The target is a helix-turn-helix transcriptional regulator from Paenibacillaceae, possibly just one domain of it.

Target sequence: MNQEVIIFGQVIQRLRKVKNMTQEKLSETANLERTFISYLENGHKVPSLITVFQLANGLGIEASSLIKMVEDEIKRSRKR

Starting nanobody, numbered sequentially along the chain: EVQLVESGGGLVQAGGSLRLSCVASGIIDEDSIMAWYRQPPGNERDWVATIWSSYTDYADSVKGRFTVSRDNAKNTLYLQMNSLEPEDTATYYCWDDDKKIWGQGTLVTVSS

In silico complex, binder last:
Amino acid sequence: MNQEVIIFGQVIQRLRKVKNMTQEKLSETANLERTFISYLENGHKVPSLITVFQLANGLGIEASSLIKMVEDEIKRSRKR
Amino acid sequence: EVQLVESGGGLVQAGGSLRLSCVASGIIDEDSIMAWYRQPPGNERDWVATIWSSYTDYADSVKGRFTVSRDNAKNTLYLQMNSLEPEDTATYYCWDDDKKIWGQGTLVTVSS
């Protein structure tokens, strides 16, 4: 499993939970199936570019901000 | 053992301002996710604002009025609250998502 995919899923989950959003709520705001969000959060599916934009919109942030956070988290994991 | 301590709460008239502080007993990593929440009397704890690195996000009810920031040299997270309304009355809590710890809270009361 690609580490970037695992970390992406972890970032999505953290941002969602911090905002008190359920997977169901995010599925509604991102226009994605709840089970697909579950697979993404657990690192079992690779998101397409379009999926990344859908998730960012659903979380109420810019896609560039989401990707930057994933990039930052990858750097933090390598320092550990 | 890392602890978070909020301060700066108090009684303020509607339209007024307060700045809340959250001091960590350890170093705050600028890449960490930290957040403010509030719990109005008799209600559930609601999300207010999040900061990670240089990015911020706000609940709709506070956008344009509240600003979250941090000073890593002081291990301190801030919440600047402007144009306060009675509906902002709540106990405000600081959260460190990396360490999964809450502060003890600081009470803000906004009178009309």

All structures and outcomes here are computed predictions rather than measurements.

The first template is the starting nanobody, whose D31 in CDR1 rests against the target's R76, makes a backbone hydrogen bond to it, and lies near the target's like-charged D72. Briefly: what does D to I at position 31 do to binding?

Prediction: Improves it. I31 packs against D72 and R76, and the binder's D57 now reaches the target's I61. Relief of charge repulsion probably outweighs the lost hydrogen bond. This variant becomes the template.

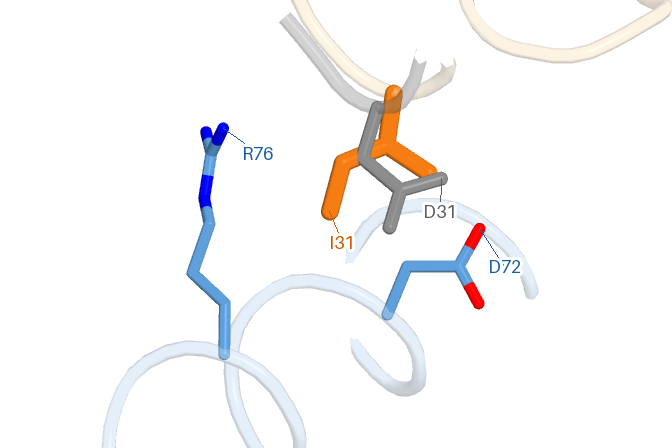
D to I at position 31 beside D72 and R76, with the old side chain gray, the new one orange and target residues blue. Dashes in these pictures mark polar contacts in a single prediction; the description keeps to bonds found in a majority of the models.

I33, also in CDR1, packs against the target's R14 and M69. Can you tell me whether binding gets worse or better with I to V at position 33?

Prediction: Much worse, most likely. The variant has no reliable pose, so its contacts cannot be read. Valine is one carbon smaller and may fill this space poorly.

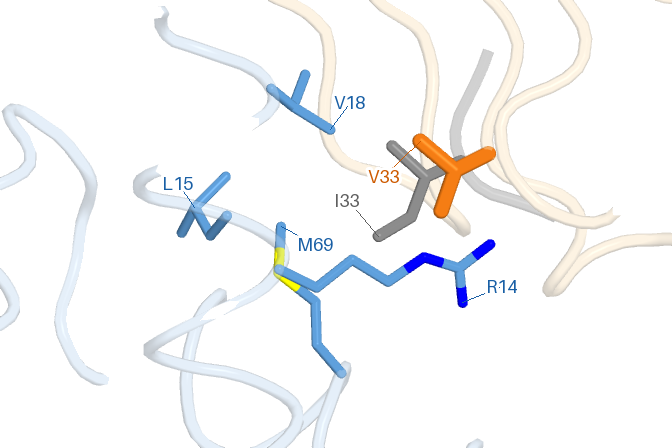
I to V at position 33, with the target's R14, L15, V18 and M69.

A35 in CDR1 only grazes the target's V18. Does A to Y at position 35 weaken binding?

Prediction: Yes, greatly. Y35 still only grazes V18, and the binder shifts. Its W52 gains contact with the target's V11 and R14, and its S53 with M69. However, framework Y37 loses its hydrogen bond to the V18 backbone, and framework W47 leaves V18 and K19. The ring probably does not fit the original pose.

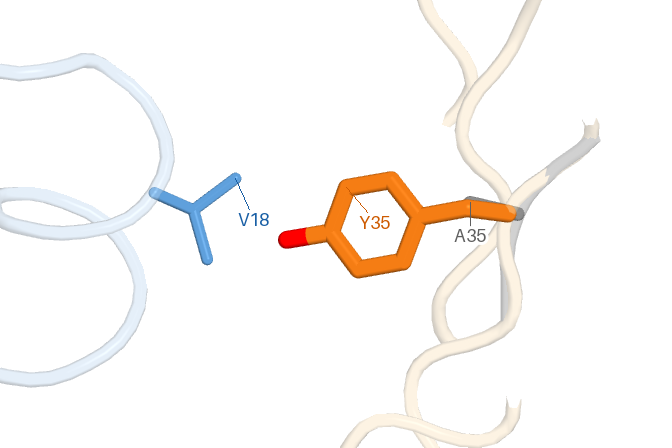
A to Y at position 35 near the target's V18, with the old binder laid onto the new pose.

D97 in CDR3 forms a salt bridge with the target's R14 and packs against V18. Does D to P at position 97 help or hurt?

Prediction: It hurts badly, and no dependable pose emerges. Proline has no charge to pair with R14 and may also distort the loop.

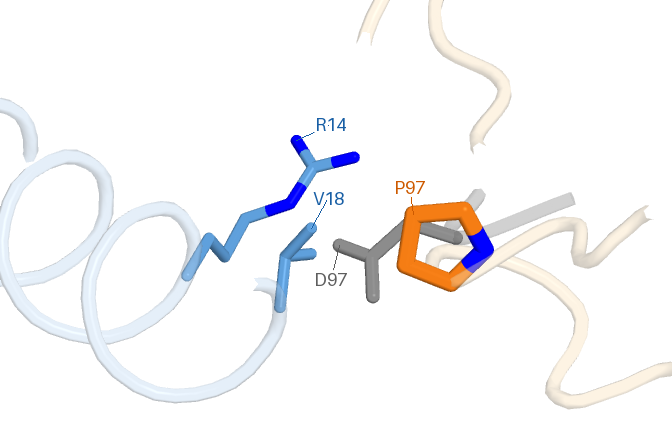
D to P at position 97 with the target's R14 and V18, the variant laid onto the earlier design's pose.

Y55 in CDR2 lies against the target's helical residues S65 and K68. Briefly: how does Y to I at position 55 affect binding?

Prediction: Improves it. I55 keeps those contacts and adds the target's M69. A compact, branched side chain may sit against this helix more easily than a ring. The substitution joins I31 in the template.

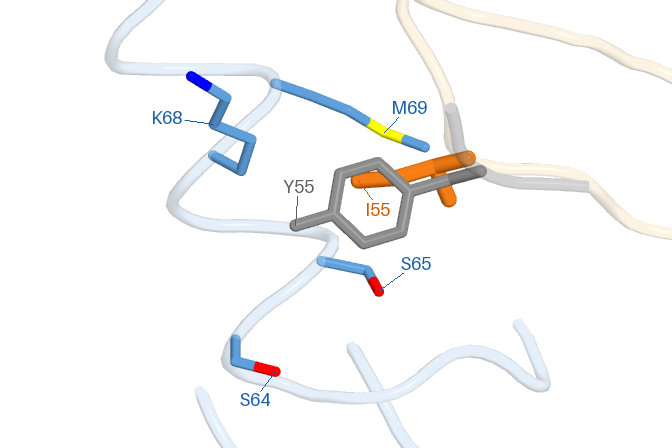
Y to I at position 55, with the target's S64, S65, K68 and M69.

D57 in CDR2 forms a salt bridge with the target's K19 and touches I61. Is binding worse or better with D to I at position 57?

Prediction: Worse, most likely. I57 keeps the I61 contact but cannot pair with K19, the probable cause. Elsewhere, the binder's W52 meets R14 and its S53 meets D72, while I31 loses D72.

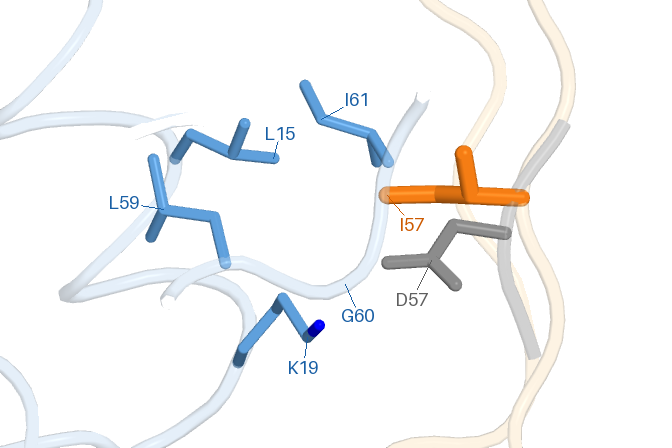
D to I at position 57, with the target's L15, K19, L59, G60 and I61.

The template's D97 pairs with the target's R14 and rests on V18. Does D to N at position 97 weaken binding?

Prediction: Yes, severely. N97 still packs against V18, but the salt bridge is gone. The binder's K100 is no longer near the like-charged R14, which does not make up the loss. Asparagine is nearly the shape of aspartate, so the negative charge appears to be what matters.

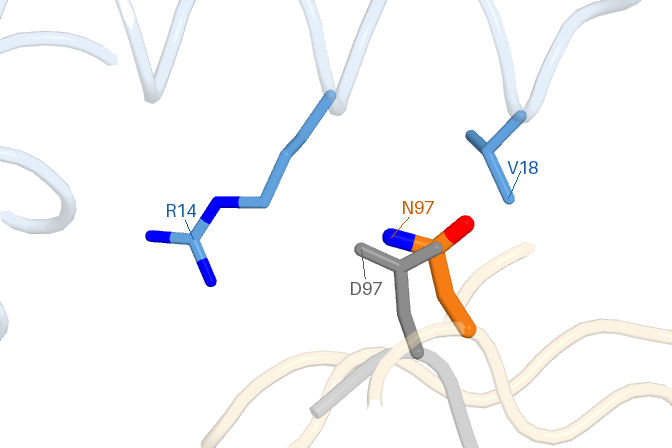
D to N at position 97, with the target's R14 and V18.

Back in CDR2, D57 pairs with the target's K19 and lies against I61. Does D to Y at position 57 help or hurt?

Prediction: It hurts a great deal. Y57 packs against the target's L15, K19, I61 and M69, yet this broader contact apparently cannot replace the salt bridge. Its bulk may explain why it fares worse than isoleucine.

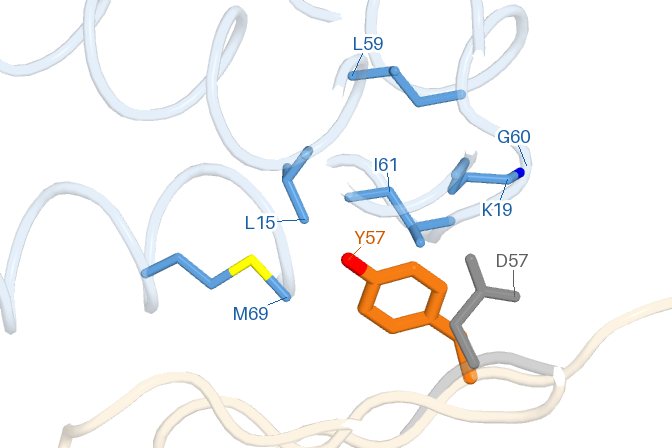
D to Y at position 57, with the target's L15, K19, L59, G60, I61 and M69.

S53 in CDR2 just brushes the target's D72. Briefly: what does S to F at position 53 mean for binding?

Prediction: Impairs it sharply. F53 packs against D72, while the binder's I31 loses that contact. A large nonpolar ring is probably a poor neighbor for the carboxylate and may crowd the site.

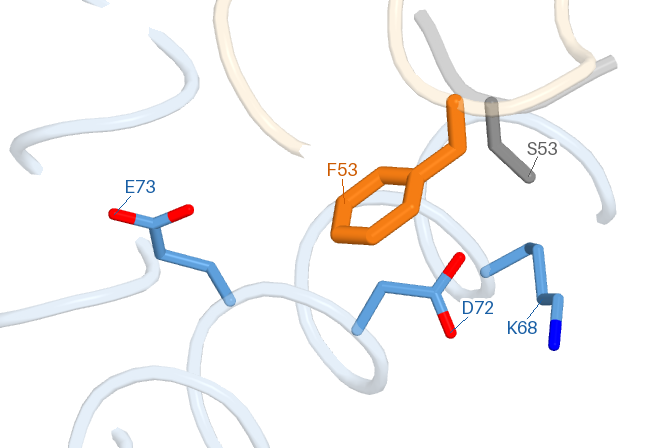
S to F at position 53, with the target's K68, D72 and E73.

The template still has S53 lightly touching the target's D72. Would binding get worse or better with S to T at position 53?

Prediction: Most likely neither. T53 touches D72 just as lightly, suggesting room for a small polar residue with an extra methyl group. The template keeps serine.

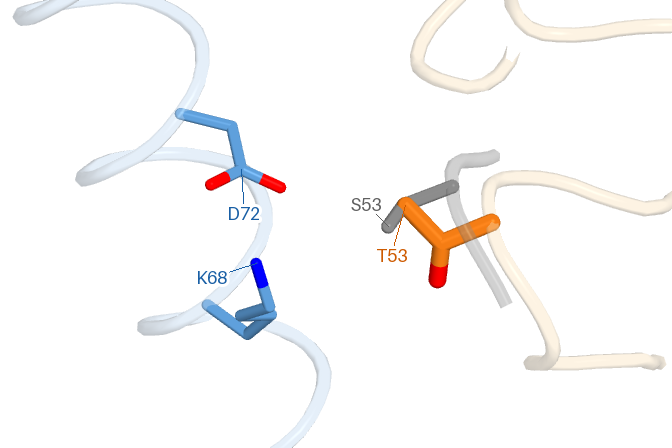
S to T at position 53, with the target's K68 and D72.

I55 in CDR2 packs against the target's S65, K68 and M69. Does I to T at position 55 weaken binding?

Prediction: No, binding looks about the same. T55 gives up K68 and M69 but stays against S65 and hydrogen-bonds to it. The polar contact seems to offset the lost packing, so this position need not be hydrophobic. The template keeps isoleucine.

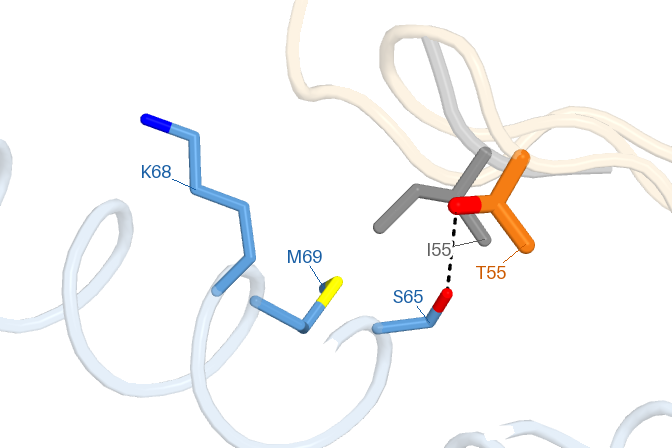
I to T at position 55, with the target's S65, K68 and M69.

In CDR3, D97 holds its salt bridge to the target's R14 and its contact with V18. Does D to A at position 97 help or hurt?

Prediction: It hurts heavily, leaving the pose uncertain. Like proline and asparagine, alanine offers R14 no negative charge, which is the likely shared cause.

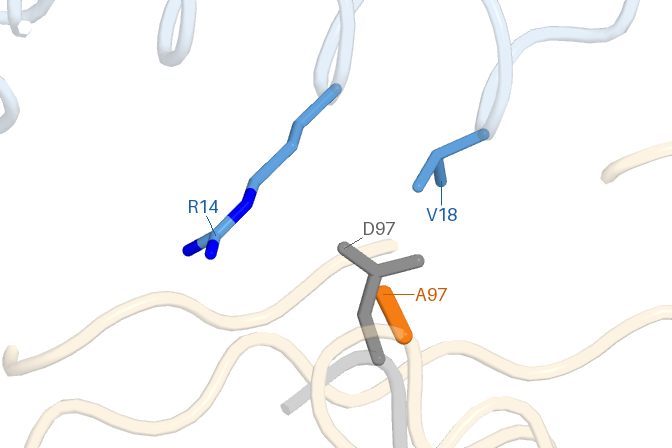
D to A at position 97, with the target's R14 and V18.

K99 in CDR3 makes no consistent contact with the target. Briefly: what does K to R at position 99 do to binding?

Prediction: Improves it. R99 makes no consistent contact either, so the contacts do not explain the gain. The template now carries I31, I55 and R99.

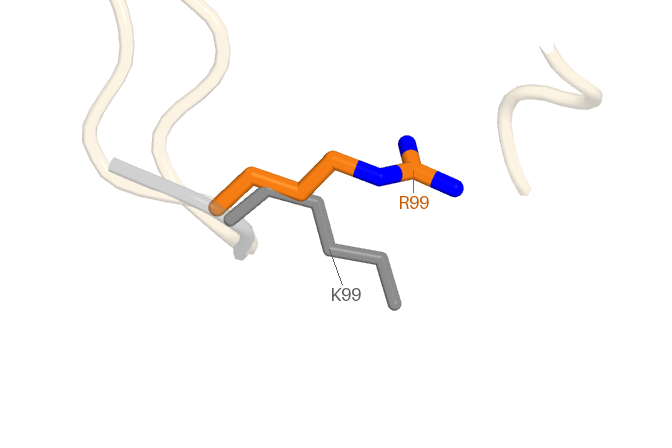
K to R at position 99, with no target residue close enough to be drawn.

In this updated template, I33 of CDR1 still packs against the target's R14 and M69. Does binding get worse or better with I to V at position 33 here?

Prediction: Worse, most likely, though less drastically than before. V33 loses M69 and only skims R14, and the binder's D29 loses its salt bridge to R76. The binder's W52 gains V11 and R14, and its S53 hydrogen-bonds to D72, but these do not compensate. Isoleucine's extra reach seems useful in both templates.

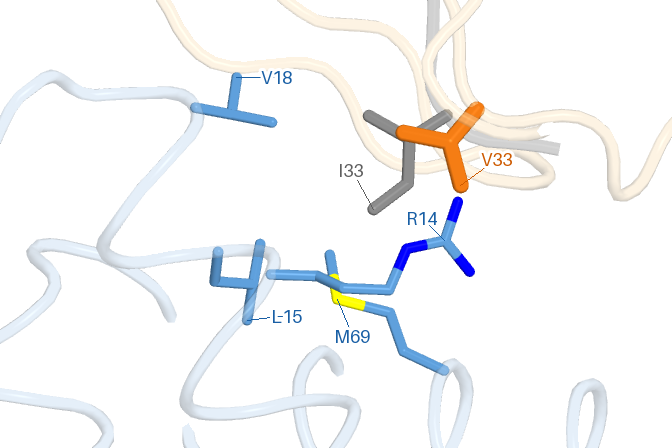
I to V at position 33 in the updated template, with the target's R14, L15, V18 and M69.

D97 in CDR3 remains paired with the target's R14. Does D to K at position 97 weaken binding?

Prediction: Yes, drastically, and the variant cannot be placed with confidence. Lysine probably turns the attraction to R14 into repulsion.

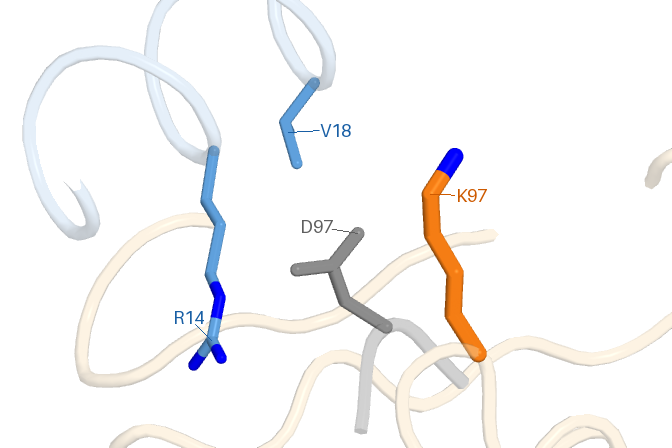
D to K at position 97, with the target's R14 and V18.

D98 in CDR3 forms salt bridges with the target's R14 and R76, while lying near the like-charged E73. Does D to N at position 98 help or hurt?

Prediction: It hurts greatly. N98 makes only a hydrogen bond to R14. Pairing with the arginines is apparently worth far more than escaping repulsion from E73.

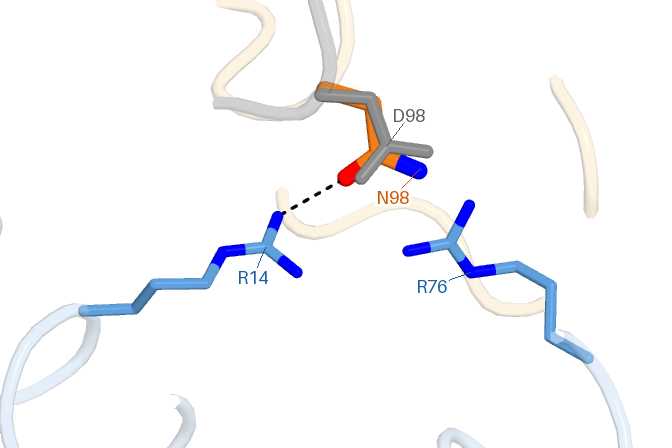
D to N at position 98, with the target's R14 and R76.

The best design overall carries D to I at position 31, Y to I at position 55 and K to R at position 99. It is predicted to bind far better than the starting nanobody, with a confidently modelled interface.

Final sequence: EVQLVESGGGLVQAGGSLRLSCVASGIIDEISIMAWYRQPPGNERDWVATIWSSITDYADSVKGRFTVSRDNAKNTLYLQMNSLEPEDTATYYCWDDDRKIWGQGTLVTVSS

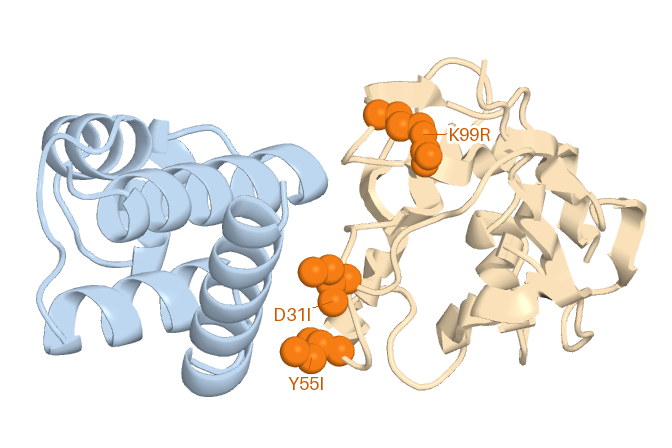
The whole final complex, with the target pale blue, the binder pale orange and side chains that differ from the start as orange spheres.

Against this target, the predictions favor acidic side chains facing its basic ones: the binder's D97 and D98 at R14, D98 also at R76, and D57 at K19. D29 pairs with R76 too, though it is never substituted. Around these charges, they favor isoleucine at binder position 31 against D72 and R76, and at 33 against R14 and M69. Position 55 suits compact isoleucine or threonine beside S65, position 53 suits serine or threonine, and arginine is preferred at 99 for unclear reasons.

The modelled interface also rests on untested binder residues: Y37, W47 and T50 around the target's V18, W52 against L15, I61 and M69, and R45 with a backbone hydrogen bond to N20. The predictions argue against removing the negative charge at binder positions 57, 97 or 98, keeping one at 31 beside D72, shortening I33, or placing aromatic rings at 35, 53 or 57.